# Editing a nanobody against ENY2

The target, transcription and mRNA export factor ENY2 from Pentapetalae (possibly one domain of it): MKIESQLLKKLLTLNGEKERLKELLRERLNECGWKDEMKSLCRSFTRKKGRNNVTVDDLVHLITPKGRAAVPDSVKAELLQRIRSFLHSTAL

The starting binder, a 125-residue nanobody: QVQLVESGGGSVQAGGSLRLSCAASGNTSRIKVMGWFRQGPGKEREGVASITRLSGRTYYTDSVKGRFTISQDNAKNTIYLQMNSLKPEDTAMYFCAGQNNFRVRRFFGEPPDYWGRGTQVTVSS

Predicted complex (target, then binder):
């Protein structure tokens, strides 16, 4: 019975690719100006509300939906292509 | 499918002002940066100003800083270029442009994803 060893190899491979995809996403978001745009959005919100009236949690709630929606299509497409290629090569 | 339509061009005397508008229509959610290019007679097209749609970050080429102001009305999917203290050197066809990423400075160094047809600005001595 070799199923447990093969499953473990597949899980380690998936985790390794997950980490590579996370690093790729971080790199592409920085290169496309997304990070700078999120900083600017936070800065504008804090200025509008006053520094004493803004918590970290307020900024997280502001950024999460807007940041997710703002990811450029080219970044999403590159990630999807990498995921498709990975799944094809691992016969998942 | 994105369409960019400019308006507000015309002729003015040196020292005068004009305000250009560019309305975006179609699938505008993809556009992250909008801005203006210009092409003078016998010159290459050059970037003028850009603005990000989400946070309103701006960038200007050096020759227009302090004289031109880019702004936006996101409810109308429209950007504006307020041009003050106009010089004959500002005479050009002005083009609206759009870009699918947030690189406002690099907006001038990369081909935009969308172009308008242009509006003529003529500044006489």
């Amino acid at each position: 019975m070799k199923i447990e060893s093969q499953l473990l190899k597949k899980l380690l491979t998936l985790n390794g690719e997950k980490e590579r995809l996370k690093e790729l996403l971080r790199e592409r978001l920085n290169e496309c100006g997304w990070k700078d745009e999120m900083k600017s959005l936070c800065r504008s919100f804090t200025r509008k509300k006053g520094r004493n009236n803004v918590t970290v949690d307020d900024l997280v709630h502001l950024i999460t939906p807007k940041g997710r929606a703002a990811v450029p299509d080219s970044v999403k497409a590159e990630l999807l292509q990498r995921i498709r290629s990975f799944l094809h090569s691992t016969a998942l | 499918q994105v369409q960019l339509v400019e308006s507000g061009g015309g002729s003015v005397q040196a020292g005068g002002s004009l305000r250009l508008s560019c309305a975006a229509s179609g699938n505008t959610s993809r556009i992250k940066v909008m801005g203006w290019f210009r092409q003078g007679p016998g010159k290459e097209r050059e970037g003028v100003a850009s603005i990000t749609r989400l946070s309103g970050r701006t960038y200007y080429t050096d020759s227009v800083k302090g004289r031109f102001t880019i702004s936006q009305d996101n409810a109308k999917n429209t950007i504006y270029l307020q041009m003050n203290s106009l010089k004959p050197e500002d005479t050009a066809m002005y083009f609206c442009a759009g870009q699918n990423n947030f690189r406002v400075r690099r907006f001038f160094g990369e081909p935009p994803d969308y172009w308008g047809r242009g509006t003529q600005v003529t500044v006489s001595s």

The site centred on the target's Glu31 to Ser44, a mostly helical stretch with Gly33 in a loop, together with Ala69, Ala70, Pro72 and Asp73. The binder's CDR2 sat against the target's Glu37, Ser40 and Leu41, its CDR3 lay around Cys32 to Trp34, and its CDR1 reached Asp73. Numbering runs sequentially along each chain and follows no antibody scheme.

All structures and binding effects here were computed, and none was measured in a lab. Each variant was compared with the incumbent, the best design up to that point.

## F102N

F102N was predicted to be very harmful. In CDR3, the binder's Phe102 had rested against the target's Gly33, Trp34, Glu37 and Ala70, with a main-chain hydrogen bond to Cys32. The variant could not be placed reliably. Asparagine is small and polar, so it probably could not replace the ring's broad nonpolar surface.

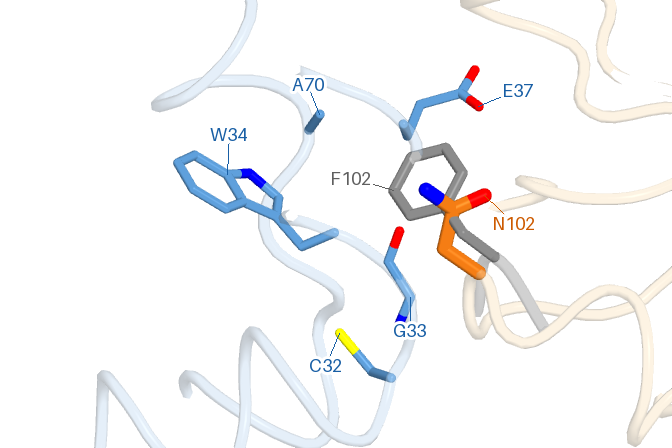
F102N laid onto the earlier pose near target Cys32, Trp34 and Ala70, with the old side chain gray, the new one orange and target residues blue. Throughout, dashed lines are the polar contacts of just the one model drawn; the text counts only contacts that most of the models share.

## S55Q

With S55Q, the nanobody was expected to be a weaker binder. Ser55 in CDR2 had hydrogen-bonded to the target's Glu37 and Ser40 and touched Leu41. The variant's pose was uncertain, but glutamine may simply be too long to make the same close-range bonds.

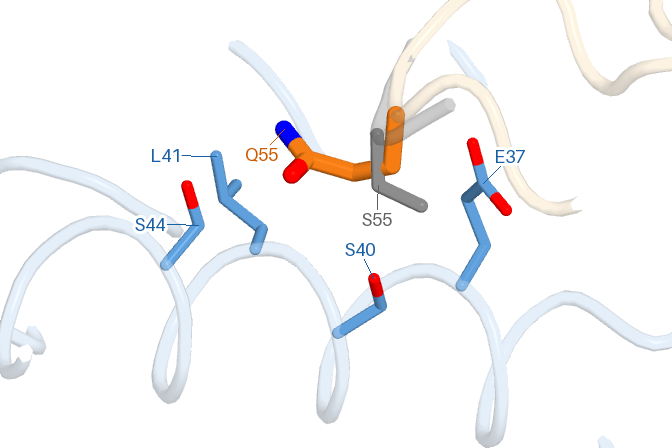
S55Q beside target Glu37, Ser40, Leu41 and Ser44.

## F102R

The prediction for F102R was strongly harmful, and no dependable binding geometry emerged. Arginine might seem a match for the target's nearby Glu37, but a flexible, charged chain is likely a poor substitute for a ring lying against Gly33, Trp34 and Ala70.

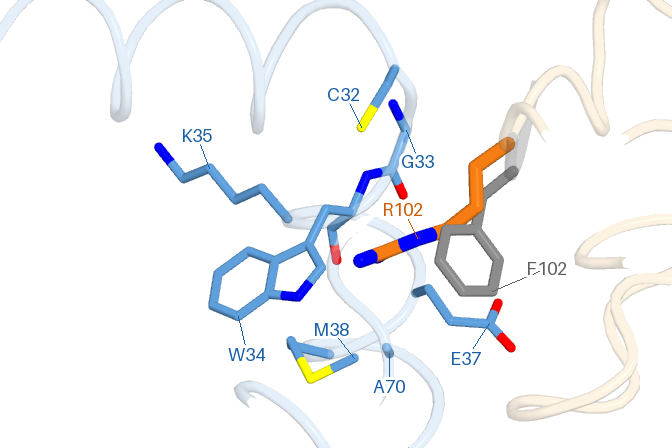
F102R overlaid on the earlier pose, with target Gly33, Trp34, Glu37 and Ala70.

## T52N

T52N was expected to give a much weaker binder. Thr52 in CDR2 had both hydrogen-bonded to the target's Glu37 and nestled against it. Asparagine can also donate hydrogen bonds, but the complex was no longer modelled with confidence, which suggested that the donor's exact position and shape mattered.

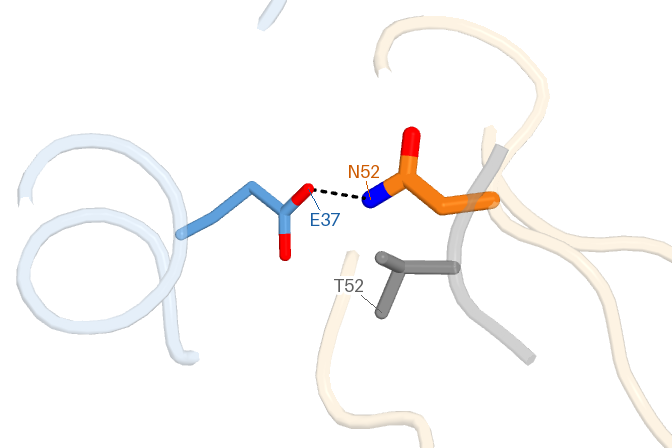
T52N next to target Glu37.

## R53T

R53T was predicted to be helpful, and this variant became the incumbent. Neither arginine nor threonine at this CDR2 position touched the target consistently, so the contacts did not explain the gain. An indirect effect on the loop's shape was one possibility.

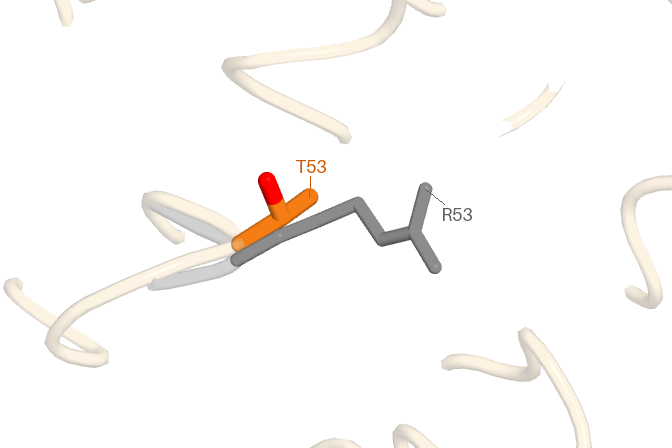
R53T, with no target residue close enough to be drawn.

## F102N on the R53T background

F102N, now alongside Thr53, was again predicted to be very harmful. The ring's contacts with the target's Gly33, Trp34, Glu37 and Ala70 gave way to an unresolved pose. The CDR2 edit apparently could not make up for losing the aromatic side chain in CDR3.

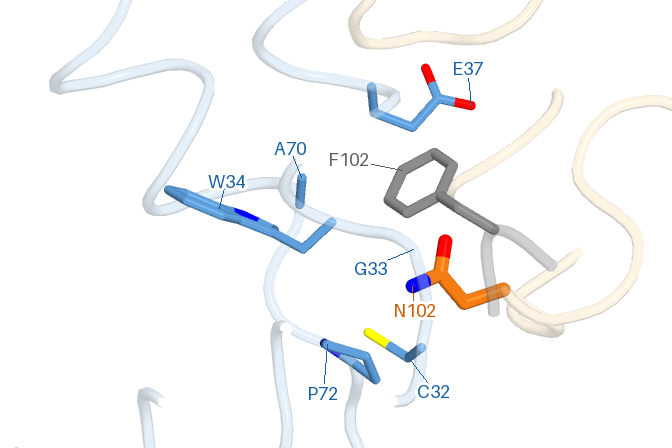
F102N with target Cys32, Trp34, Glu37, Ala70 and Pro72.

## F102W

The F102W variant was expected to be a stronger binder and took over as incumbent, carrying R53T with it. Trp102 kept the main-chain bond to the target's Cys32 and the contacts with Gly33, Trp34, Glu37 and Ala70. It also pressed against Cys32 and formed a hydrogen bond to the backbone of Ala70.

Elsewhere, the binder's Arg103 gained a hydrogen bond to the target's Glu31 backbone, while Ser55 stopped packing against Glu37 but stayed hydrogen-bonded to it. Tryptophan offers a larger flat surface than phenylalanine plus a ring NH, which plausibly suited a patch combining nonpolar surface with an available backbone carbonyl.

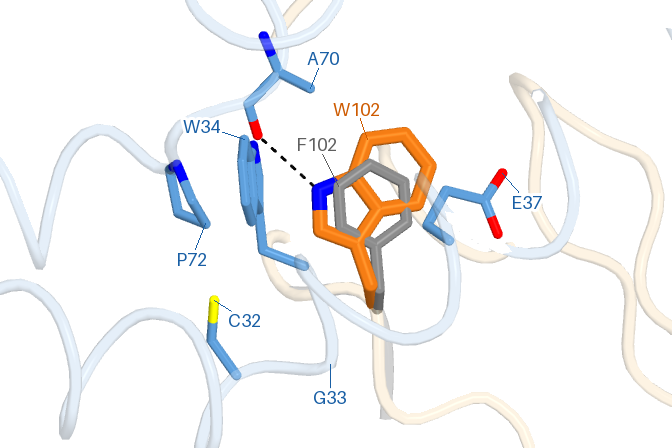
F102W among target Cys32, Gly33, Trp34, Glu37 and Ala70.

## W102Y

W102Y was predicted to be very harmful. Tyrosine preserved most of tryptophan's interactions, including the hydrogen bonds to the target's Cys32 and Ala70 backbones. It lost the packing against Cys32, while the binder's Ser55 regained its packing against Glu37.

Such modest shifts did not fully explain so large a drop. They did suggest that a bond to Ala70 was insufficient by itself, and that the size and shape of the indole ring mattered.

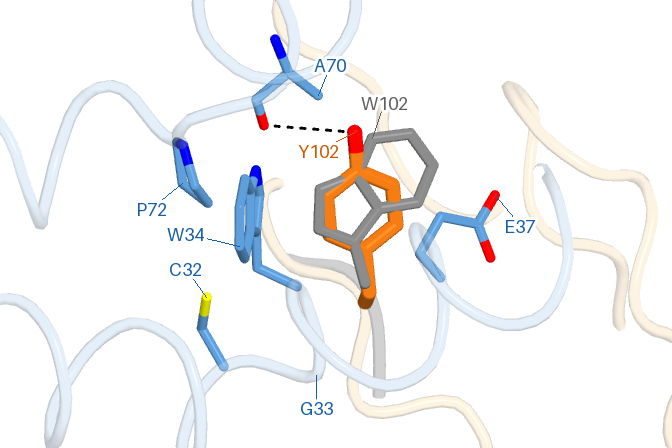
W102Y among target Cys32, Gly33, Trp34, Glu37 and Ala70.

## T52V

A much weaker binder was expected from T52V. Valine has nearly the shape of threonine, with a methyl in place of the hydroxyl, so its side chain cannot hydrogen-bond to the target's Glu37. The variant had no trustworthy pose, consistent with that hydroxyl helping to hold CDR2 in place.

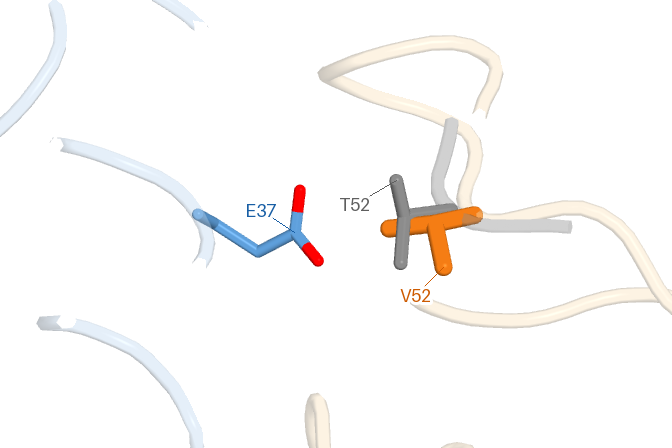
T52V next to target Glu37.

## S55K

S55K was predicted to be strongly harmful, and its placement on the target was unclear. Lysine could in principle pair with the target's Asp36 or Glu37. However, its charge sits at the end of a long chain, probably too far out to replace serine's bonds to Glu37 and Ser40.

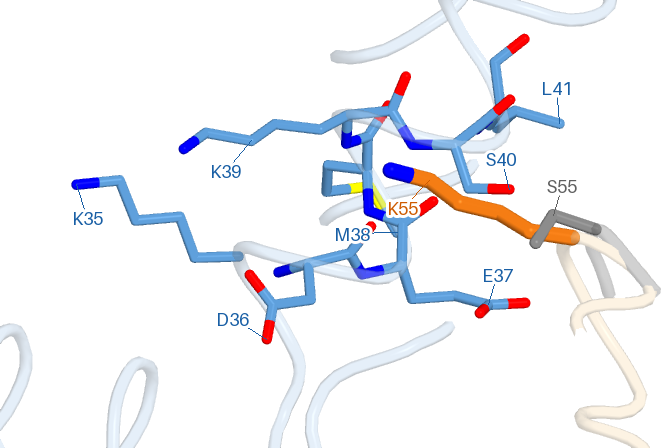
S55K laid onto the earlier pose near target Asp36, Glu37, Ser40 and Leu41.

## S55E

S55E, too, was expected to make a far weaker binder, with no reliable pose. Glutamate would bring negative charge to a spot where serine had bonded to the target's acidic Glu37. Repulsion may have contributed, but since glutamine and lysine also fared poorly, excess length was the likelier common cause.

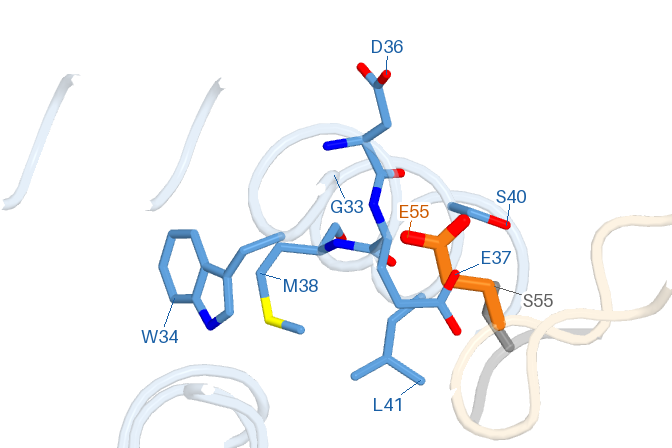
S55E superposed on the earlier pose near target Asp36, Glu37 and Ser40.

## S55P

For S55P, the predicted effect was very harmful, and the binding geometry was uncertain. Ser55 had used both its backbone and its side chain to bond to the target. Proline has neither a backbone NH nor a hydroxyl, and it restricts the loop's conformation, so being compact was apparently not enough.

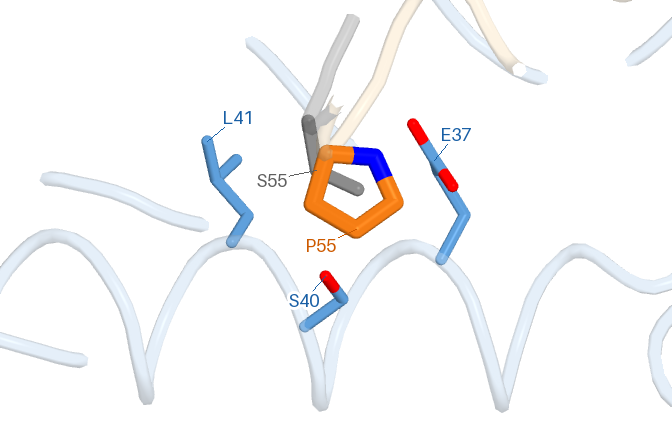
S55P set onto the earlier pose beside target Glu37, Ser40 and Leu41.

## R30Y

R30Y was expected to yield a weaker binder. The binder's Arg30 in CDR1 had formed a salt bridge with the target's Asp73, whereas tyrosine only leaned against that residue. The binder's Asn100 gained a hydrogen bond to the Asp73 backbone, but this seemingly did not compensate for the lost charge pair.

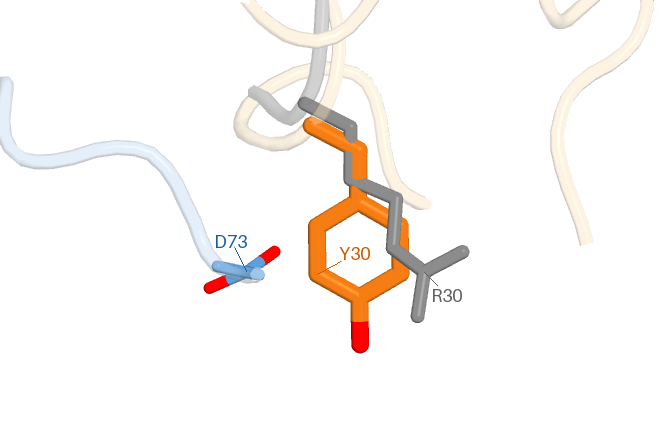
R30Y beside target Asp73.

## L54K

L54K was predicted to be highly harmful. Leu54 in CDR2 had lain against the target's Glu37 and Leu41, and the lysine variant could not be positioned with confidence. Trading a branched hydrocarbon for a charged chain probably spoiled the nonpolar contact with Leu41, and the target's nearby Lys66 may have made the charge less welcome.

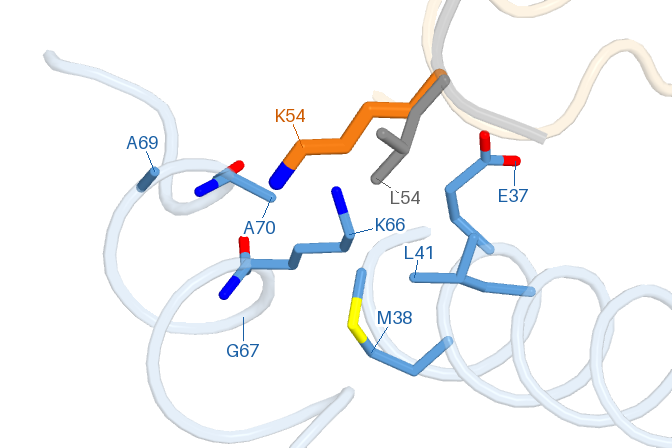
L54K overlaid on the earlier pose near target Glu37, Met38, Leu41 and Lys66.

## T52S

The T52S variant was expected to be a weaker binder. Serine kept the hydrogen bond to the target's Glu37 but no longer packed against it. The binder's Ser55 also lost its hydrogen bond and packing with the target's Ser40, and Trp102 lost its packing against Cys32.

Threonine's methyl therefore seemed to help seat the wider interface. Read alongside the valine and asparagine variants, this suggested a need for both the hydroxyl and the branched shape.

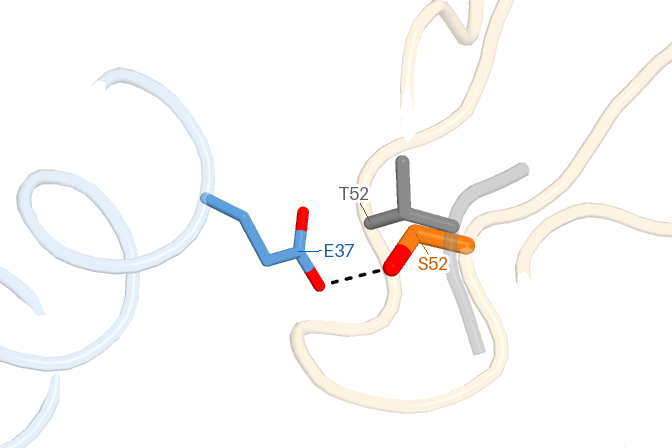
T52S next to target Glu37.

## R103Y

R103Y was predicted to be very harmful. Arg103 in CDR3 had hydrogen-bonded to the target's Glu31 backbone and touched Cys32. Tyrosine bonded to the backbones of both Asn30 and Glu31 and lay against Glu31, Cys32 and Gly33.

These broader contacts did not account for the outcome. One possibility was that arginine's positive charge suited this acidic part of the target even without a direct salt bridge.

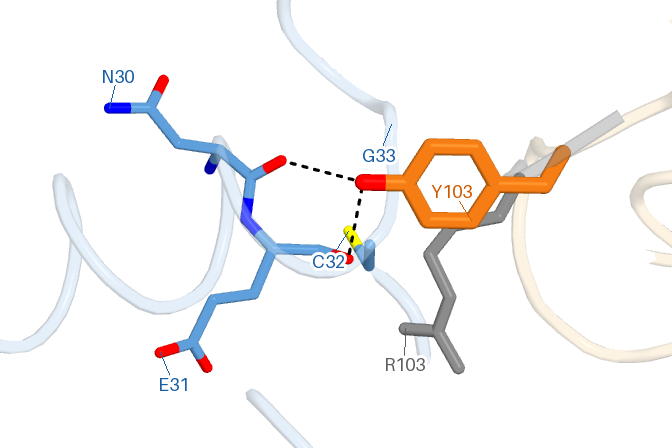
R103Y with target Asn30, Glu31, Cys32 and Gly33.

## T52D

T52D was expected to produce a much weaker binder, and its pose was unreliable. Aspartate would replace threonine's hydrogen-bond donor with a negative charge beside the target's Glu37. Like the other replacements here, it lacked threonine's pairing of hydroxyl and methyl, and repulsion probably added to the cost.

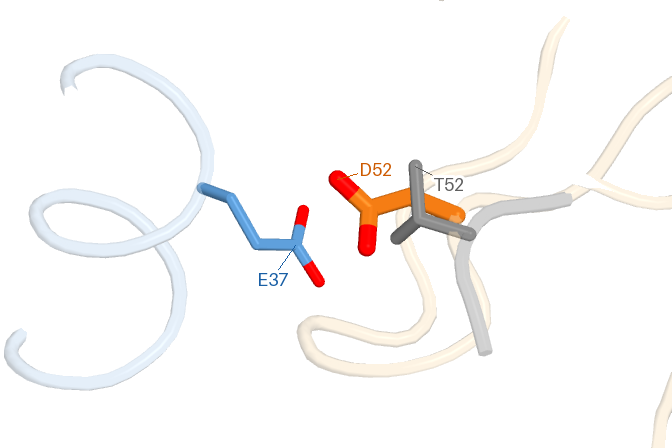
T52D laid onto the earlier pose next to target Glu37.

## The final design

The best design carried R53T/F102W. It was expected to be a much stronger binder than the starting nanobody, although its modelled interface was only moderately confident.

Final sequence: QVQLVESGGGSVQAGGSLRLSCAASGNTSRIKVMGWFRQGPGKEREGVASITTLSGRTYYTDSVKGRFTISQDNAKNTIYLQMNSLKPEDTAMYFCAGQNNWRVRRFFGEPPDYWGRGTQVTVSS

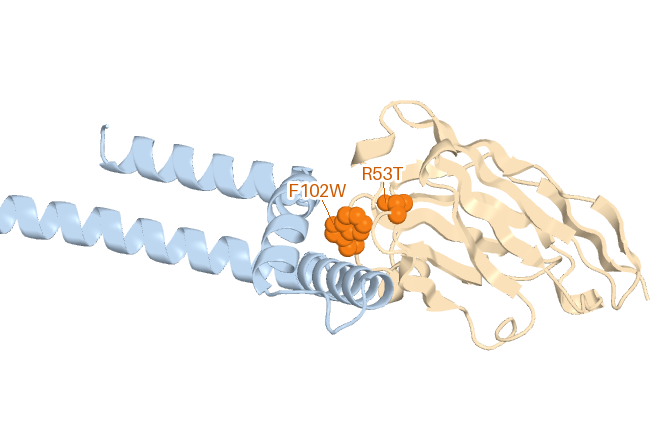
The final complex, with the target pale blue, the binder pale orange and the R53T/F102W side chains as orange spheres.

## What this target wants from a binder

In CDR3, the predictions favored a large aromatic at position 102, with tryptophan covering the target's Cys32 to Trp34 and bonding to the Ala70 backbone. Asparagine, arginine and tyrosine were edits to avoid there. Next door, arginine was preferred to tyrosine at 103.

In CDR2, they favored small hydroxyl side chains around the target's Glu37, specifically threonine at 52 and serine at 55, with nonpolar leucine at 54 against Leu41. Threonine was preferred to arginine at 53, for reasons that remained unclear. In CDR1, they favored arginine at 30 to pair with the target's Asp73. The binder's Arg57, salt-bridged to Glu37, and Asn101, against Cys32, also belonged to the interface but were never varied.

The predictions argued against adding charge at 52, 54 or 55, against long side chains or proline at 55, and against even close analogues of threonine at 52.